# Computed effects of interface mutations in a 75-residue minibinder against a VapC family toxin

The target is a type II toxin-antitoxin system VapC family toxin from a Solirubrobacterales bacterium; the sequence shown may be one domain of it.

Target sequence: MLADPLYLDSSAIVKLVVDETESDELTRMIESTDAVLTTSFISEIECVRAVNRISADLRDVAMERLHGFVVLPLTDSIRSRTISIMPGALRSLDAIQLSTAIEIQDSLEGFVSYDFKLNEAARSFGLSVLAPGGRI

Starting binder sequence: MESSKELKKEIKEVIKELKKLDDIVGFPSPANSYYYEYILEIIENGSSSELERILDALRAALRIMAKVIFGKDLR

Co-folded model of the target and the binder:
């Protein structure tokens, strides 16, 4: 029996590297599930850049944390969906996050993000949005 | 029940398949490469239960990556 994916965007992954208000509840959820942690390649870029702005020491910590993730590529299918996905006001990087999660939507256990606009869009596509310790 | 030697062999085979998928995408995540190297290092002294968990995780990863890359579920 193979485990289902749990998708985390950059905002969620940063909380696994940097101790923030939501980090304890997020970690608890991650440790309580057998789900396969999954993300976009853009999250690797965004997360490492975000933590590096806090401290250069955190760059290696972020890379280490990503060891446990299945990091999904930007395929032609995902790129095409990203170009056309609504709402049009969605930022390009958020559109990549959402389009990547949609590719595995049929088996997706949840979509973990703390970005309000991204989460509104995710719900509109029927994704199960989770934000442990935060607002839905 | 599989022996540790058999489990290590299967882990290496799944990593080989995952690397083939990385080659197909042309711009693989560096995190994947570091993860595969880390796995290959730690399995040499892993217990059978640790090796089984690693193999299960790698098989799930292969299923997910293949679905995204080829657009189809593994059977």
């Amino acid at each position: 029996m193979l485990a289902d994916p749990l998708y985390l965007d950059s905002s969620a992954i940063v909380k696994l590297v940097v101790d923030e208000t939501e980090s304890d509840e997020l970690t608890r959820m991650i440790e309580s599930t057998d789900a396969v942690l999954t993300t976009s390649f853009i999250s690797e870029i965004e997360c490492v850049r975000a933590v590096n702005r806090i401290s250069a020491d955190l760059r290696d910590v972020a890379m280490e944390r990503l060891h446990g993730f299945v990091v999904l590529p930007l395929t032609d299918s995902i790129r095409s969906r990203t170009i056309s996905i609504m709402p049009g006001a969605l930022r390009s990087l958020d559109a990549i996050q959402l389009s990547t999660a949609i590719e595995i939507q049929d088996s997706l256990e949840g979509f973990v993000s703390y970005d309000f606009k991204l989460n509104e869009a995710a719900r509109s596509f029927g994704l199960s949005v989770l934000a442990p310790g935060g607002r839905i | 029940m599989e022996s540790s030697k058999e489990l290590k062999k299967e882990i290496k085979e799944v990593i080989k398949e995952l690397k083939k998928l990385d080659d197909i995408v042309g711009f693989p995540s560096p995190a994947n490469s570091y993860y595969y190297e880390y796995i290959l290092e730690i399995i040499e002294n892993g217990s059978s239960s640790e090796l089984e968990r690693i193999l299960d995780a790698l098989r799930a990863a292969l299923r997910i990556m293949a679905k995204v890359i080829f657009g189809k579920d593994l059977r």

The structures here are computed models, and every effect on binding is likewise a computed estimate, drawn from how a structure prediction model scored the interface; nothing was measured.

## Step 1: R63K

The mutation R63K, in helix 3 of the binder, is tried on the starting sequence, which is the first working design. It is computed to be neutral. R63 lies against the target's L2 and its side chain hydrogen-bonds to the backbone of the target's A3. K63 keeps the contact with L2 but loses the hydrogen bond. Both side chains are long and positively charged, which may be why the swap costs so little; the lost bond does not appear to be critical. The working design keeps R63.

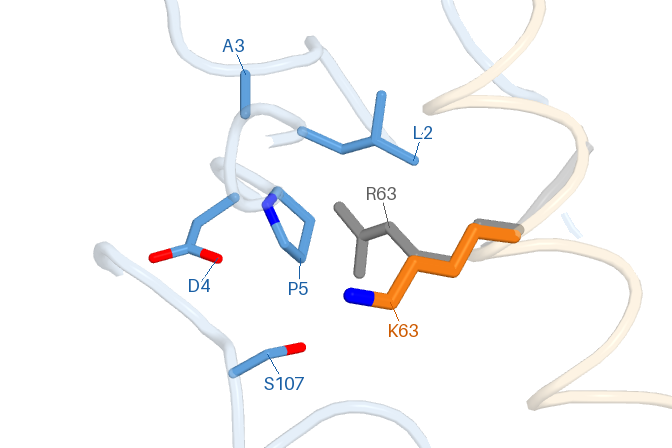
Close-up of R63K, with the old side chain in gray, the new one in orange and the target's L2, A3, D4, P5 and S107 in blue. The close-ups each come from a single predicted structure, whose polar contacts are dashed; the description keeps to bonds found in a majority of the models.

## Step 2: M65A

M65A shortens a side chain in the middle of the binder's helix 3. The mutation is computed to be strongly unfavorable. In the working design, M65 reaches three target residues, V70, L72 and P73, all of them nonpolar. With A65 the model no longer places the binder reliably, so there are no new contacts to compare. A likely reason is size: alanine is too small to fill the space that methionine occupies against this greasy patch. M65 is retained.

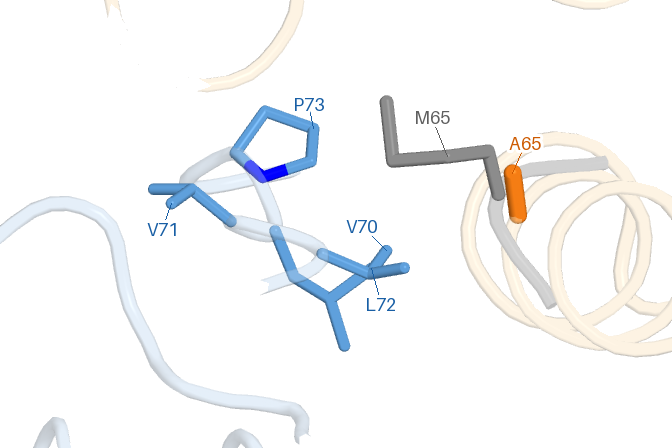
Close-up of M65A beside the target's V70, V71, L72 and P73.

## Step 3: Y34E

Y34E replaces an aromatic residue in the binder's helix 2 with an acidic one. Predicted binding is stronger, by a plain margin. Y34 rests against the target's M63 and H67. E34 gives up M63 but still touches H67, and now forms a hydrogen bond with it. Histidine is polar and can carry a positive charge, so a negatively charged partner plausibly suits it better than a tyrosine ring does. The working design now carries E34.

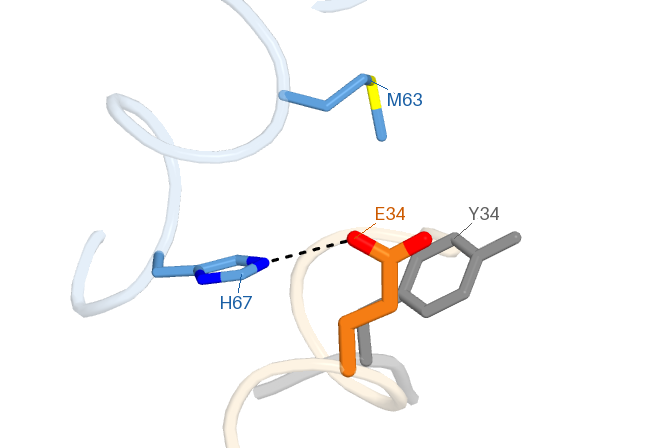
Close-up of Y34E with the target's M63 and H67.

## Step 4: Y35L

The next mutation, Y35L, falls on the neighboring residue in helix 2 of the binder. It is computed to be unfavorable. Y35 sits against the target's H67 and G68, whereas L35 makes only marginal contact with H67 and F69. Elsewhere, the binder's N32 gains a hydrogen bond to the backbone of the target's V71, but this does not rescue the result. Leucine is smaller than tyrosine and has no aromatic ring, which probably explains the thinner contact. Y35 stays in place.

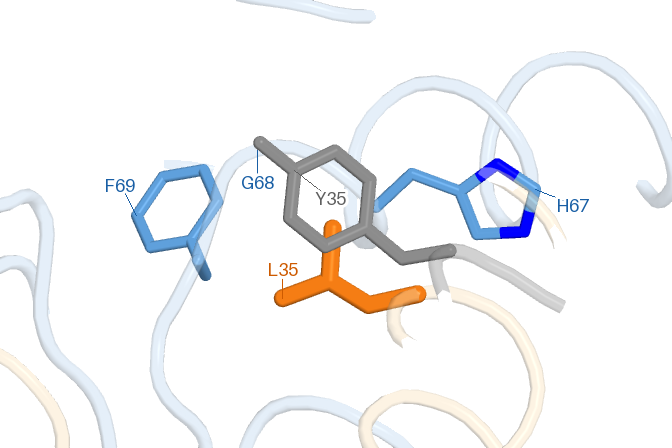
Close-up of Y35L with the target's H67, G68 and F69.

## Step 5: I64H

I64H puts a polar ring in place of a branched aliphatic side chain in helix 3 of the binder. Predicted binding is much weaker. I64 is surrounded by the target's P5, V36 and V70, a wholly nonpolar set of neighbors. The model finds no dependable placement for the H64 variant, so its contacts cannot be read. The probable problem is polarity, since histidine would have to bury a polar ring where only nonpolar side chains are on offer. The working design remains unchanged.

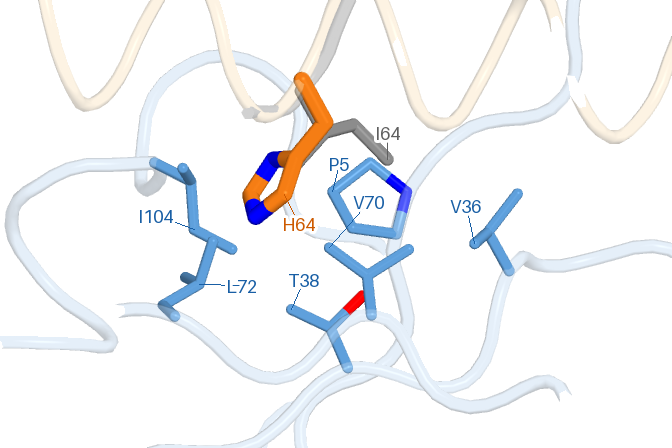
Close-up of I64H, the variant laid onto the earlier design's pose, with the target's P5, V36, T38, V70, L72 and I104.

## Step 6: I69R

I69R introduces a long, charged side chain further along the binder's helix 3. This mutation is computed to be strongly unfavorable. I69 makes only glancing contact with the target's P73 and T75, yet with R69 the predicted placement of the binder is lost. So small a contact does not by itself account for so large an effect. Arginine's charge and bulk beside a proline may contribute, but the contacts cannot confirm it. I69 is kept.

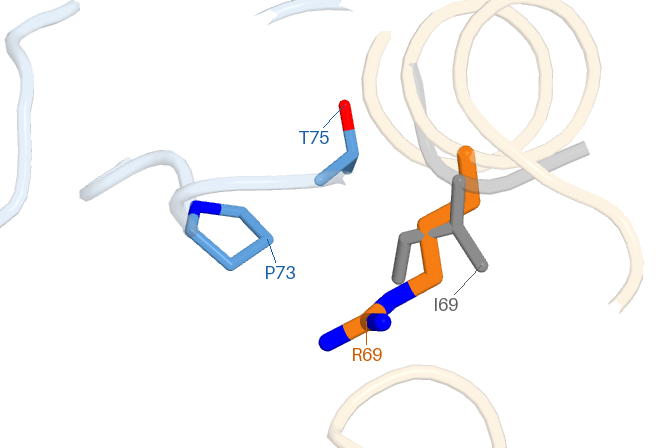
Close-up of I69R, the variant laid onto the earlier design's pose, with the target's P73 and T75.

## Step 7: A61V

With A61V, a small residue in helix 3 of the binder gains two methyl groups. Predicted binding is weaker, although the contact count would suggest otherwise. A61 only grazes the target's V70, while V61 rests on both V36 and V70. Other binder residues gain contacts too: N32 bonds to the backbone of V71, A60 meets A3 and V68 meets P73. The one loss is Y35's contact with G68. The contacts do not explain the outcome; the added bulk may crowd a close-fitting helix. A61 remains.

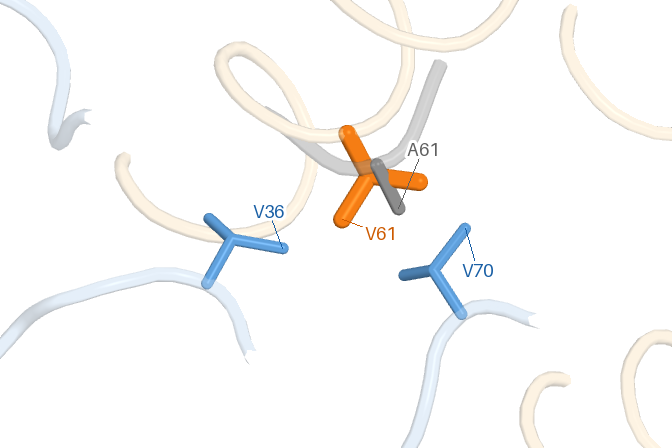
Close-up of A61V with the target's V36 and V70.

## Step 8: F27Q

F27Q exchanges an aromatic residue for a polar one in the loop between the binder's helices 1 and 2. It is computed to be strongly favorable. F27 has no lasting contact with the target. Q27 lies against the target's P73, and its side chain hydrogen-bonds to the backbone of L74. The binder's N32 also picks up a hydrogen bond to the backbone of F69. Glutamine's polar amide can pair with exposed backbone, as phenylalanine's ring cannot, which probably helps. The working design now carries E34 and Q27.

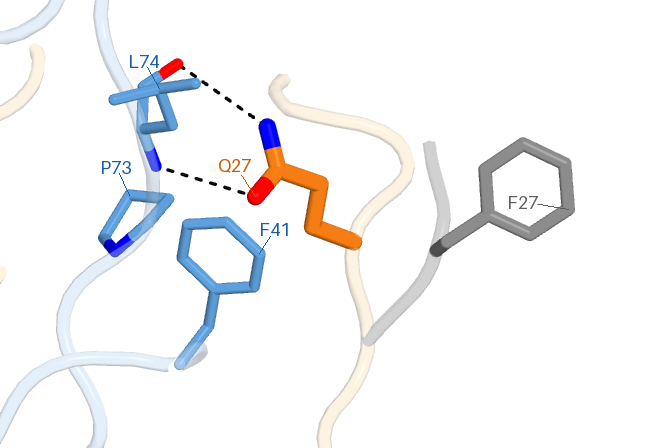
Close-up of F27Q with the target's F41, P73 and L74.

## Step 9: A31L

A31L enlarges a small residue at the start of the binder's helix 2. Predicted binding is much weaker. A31 hydrogen-bonds through its backbone to the target's E44 and touches L66. L31 spreads over E44, M63, L66 and V71, but the backbone bond is gone. So are N32's bond to the backbone of F69 and both of E34's contacts with H67. The larger side chain seems to gain nonpolar contact at the expense of the polar contacts around it. A31 is retained.

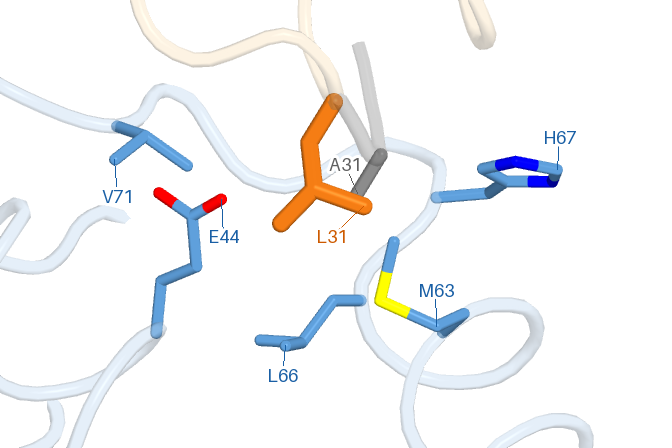
Close-up of A31L with the target's E44, M63, L66, H67 and V71.

## Step 10: V25S

V25S swaps a nonpolar residue for a small polar one at the end of the binder's helix 1. The mutation is computed to be favorable. V25 touches the target's P73, and S25 does the same. The only listed change is elsewhere, where the binder's I69 now settles against P73 as well. The smaller serine may leave more room around that proline, though the contacts give only thin support for this. The working design now carries E34, Q27 and S25.

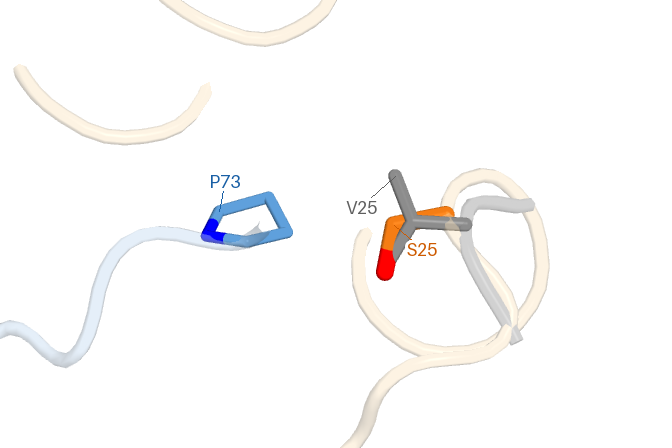
Close-up of V25S with the target's P73.

## Step 11: M65K

M65K returns to the middle of the binder's helix 3, this time with a long, charged side chain. Predicted binding is essentially unchanged. M65 covers V70, L72 and P73 of the target; K65 holds on to V70 alone. The binder's N32 meanwhile gains contact with V71, including a hydrogen bond to its backbone. Lysine has a long hydrocarbon stretch before its charge, so it can plausibly still cover part of the nonpolar surface, unlike the much shorter alanine of step 2. M65 stays.

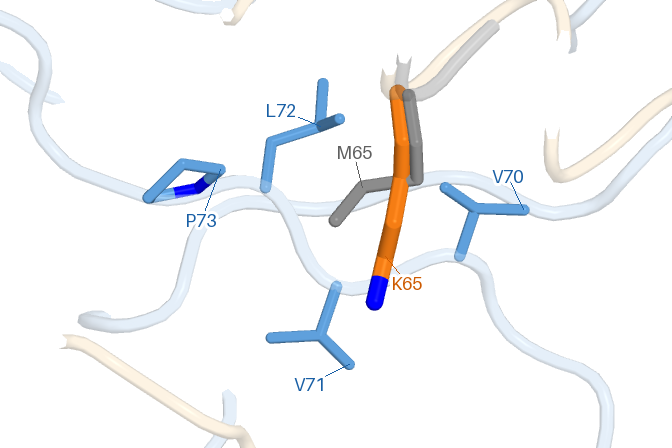
Close-up of M65K with the target's V70, V71, L72 and P73.

## Step 12: E34F

E34F puts an aromatic ring back at position 34 in the binder's helix 2. It is computed to be strongly unfavorable. E34 both touches the target's H67 and hydrogen-bonds to it; F34 keeps the touch and loses the bond. The binder's N32 shifts its hydrogen bond from the backbone of F69 to that of V71, and I64 loses V70. Phenylalanine has no polar group to offer the histidine, which fits the gain seen when E34 replaced tyrosine. E34 is kept.

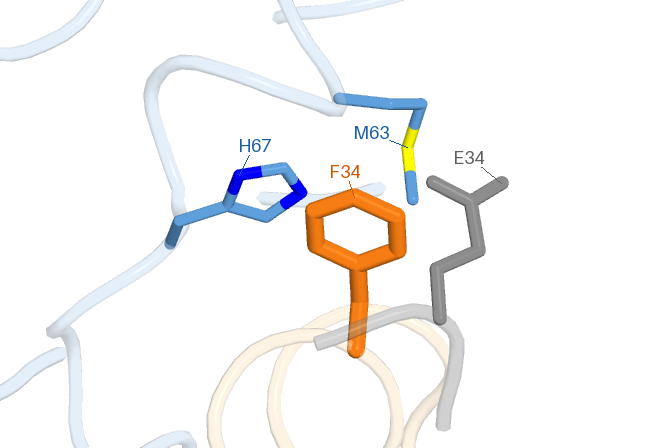
Close-up of E34F with the target's M63 and H67.

## Step 13: N32K

N32K lengthens and charges a side chain near the start of the binder's helix 2. Predicted binding is much weaker. N32 hydrogen-bonds to the backbone of the target's F69. K32 bonds to the backbone of V71 instead and lies against V70 and V71, while the binder's V68 gains contact with E103. More contact does not mean a better prediction here. One possible reason is that lysine's charge is poorly matched to the nonpolar V70 and V71. The working design keeps N32.

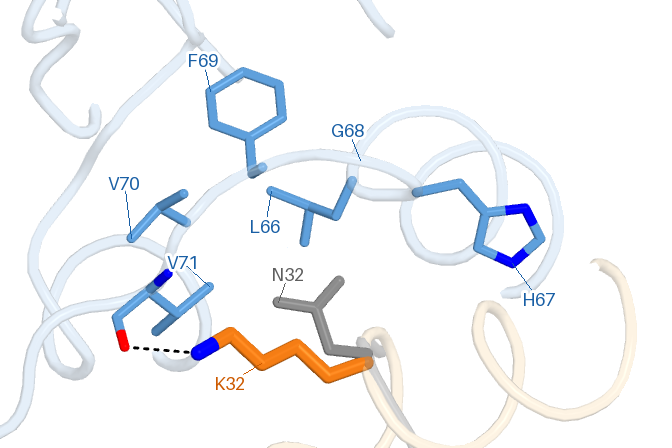
Close-up of N32K with the target's L66, H67, G68, F69, V70 and V71.

## Step 14: R63W

R63W places a large aromatic residue at the helix 3 position first examined in step 1. The mutation is computed to be neutral. R63 now touches only the target's L2, while W63 reaches L2, P5 and S107. Around it, the binder's K67 gains I104, and R75 gains L2 and a salt bridge with D4, whereas R59 loses L2. These additions bring no predicted benefit, and the contacts do not say why. R63 remains.

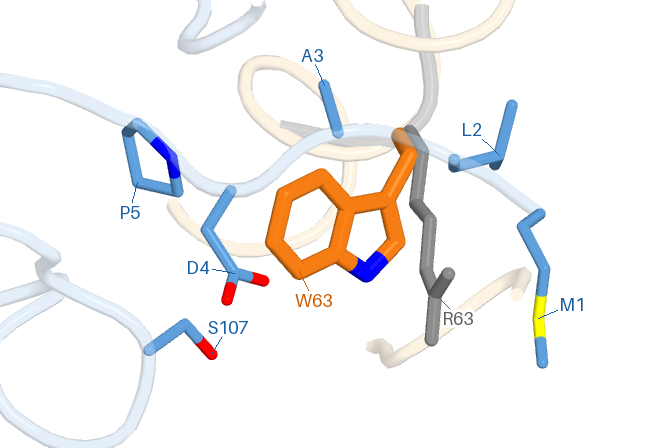
Close-up of R63W with the target's M1, L2, A3, D4, P5 and S107.

## Step 15: I64L

I64L exchanges one aliphatic side chain for another of equal size in helix 3 of the binder. It is computed to be unfavorable. I64 touches the target's P5, V36 and V70; L64 keeps P5 and V70 but loses V36, and the binder's R59 lets go of L2. Since the two residues are equally nonpolar, the difference probably lies in shape, with isoleucine's branching the better match. I64 stays.

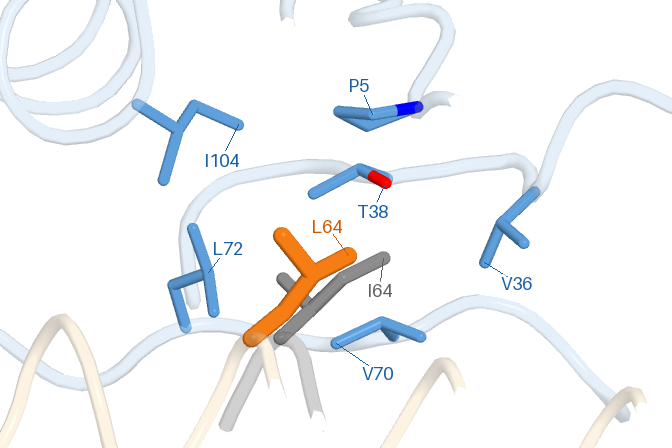
Close-up of I64L with the target's P5, V36, T38, V70, L72 and I104.

## Step 16: A60V

A60V adds bulk to another small residue in the binder's helix 3. Predicted binding is weaker. A60 lightly brushes the target's L2, A3 and V36, whereas V60 makes firmer contact with P5 and V36. Around it, D56 gains L2 and N32 moves its hydrogen bond from the backbone of F69 to V71, also touching that residue. E34 loses its bond to H67, and R59 loses L2. The extra size may disturb neighboring polar contacts. A60 is retained.

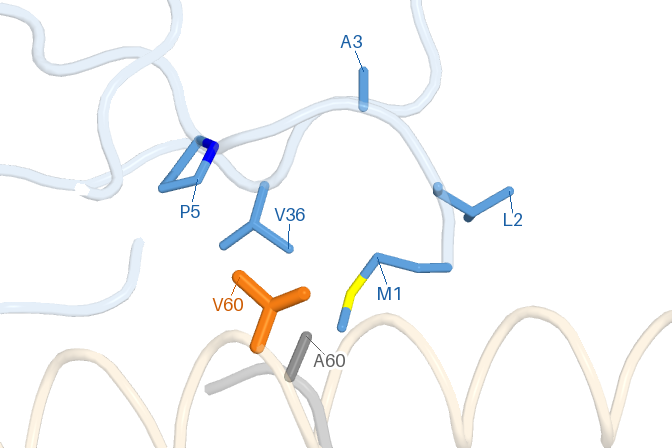
Close-up of A60V with the target's M1, L2, A3, P5 and V36.

## The final design

The best design overall is the one reached at step 10, combining Y34E + F27Q + V25S. Its predicted binding is much stronger than that of the starting sequence, and the model places it with confidence.

Final binder sequence: MESSKELKKEIKEVIKELKKLDDISGQPSPANSEYYEYILEIIENGSSSELERILDALRAALRIMAKVIFGKDLR

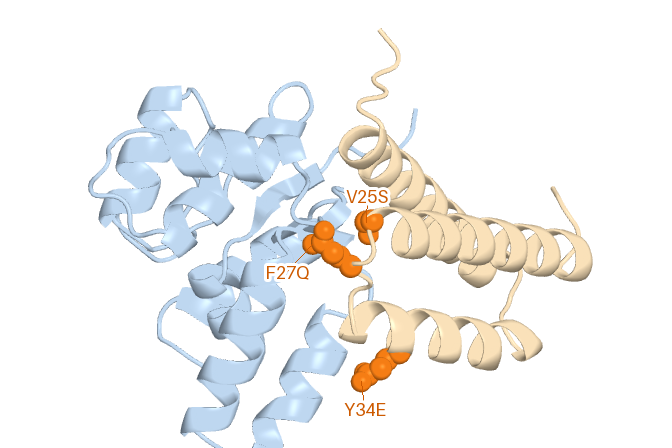
The whole final complex, with the target in pale blue, the binder in pale orange and the side chains that differ from the start as orange spheres.

## What this target wants from a binder

The predictions favor a nonpolar core on the binder's helix 3, facing the target's P5, V36, V70, L72 and P73. Position 64 does best with isoleucine: leucine is predicted to be weaker and histidine far weaker. Position 65 needs length, since methionine and lysine score alike while alanine fails. Position 69 favors isoleucine over arginine, for reasons the contacts leave open. Position 63 is tolerant, with arginine, lysine and tryptophan about equal.

Along helix 2, the polar contacts matter. Near the target's H67, position 34 favors glutamate over both tyrosine and phenylalanine, and position 35 favors tyrosine over leucine. Asparagine at 32 is preferred to lysine. In the loop before this helix, glutamine at 27 can reach the backbone of L74, and at the end of helix 1 a small serine at 25 is favored beside P73. S29, which hydrogen-bonds to the target's E44, was never varied, so its importance is untested.

The predictions advise against adding bulk at the small positions 31, 60 and 61. Larger side chains there gain contacts yet are computed to bind less well, so a longer list of contacts is not a reliable sign of a better design.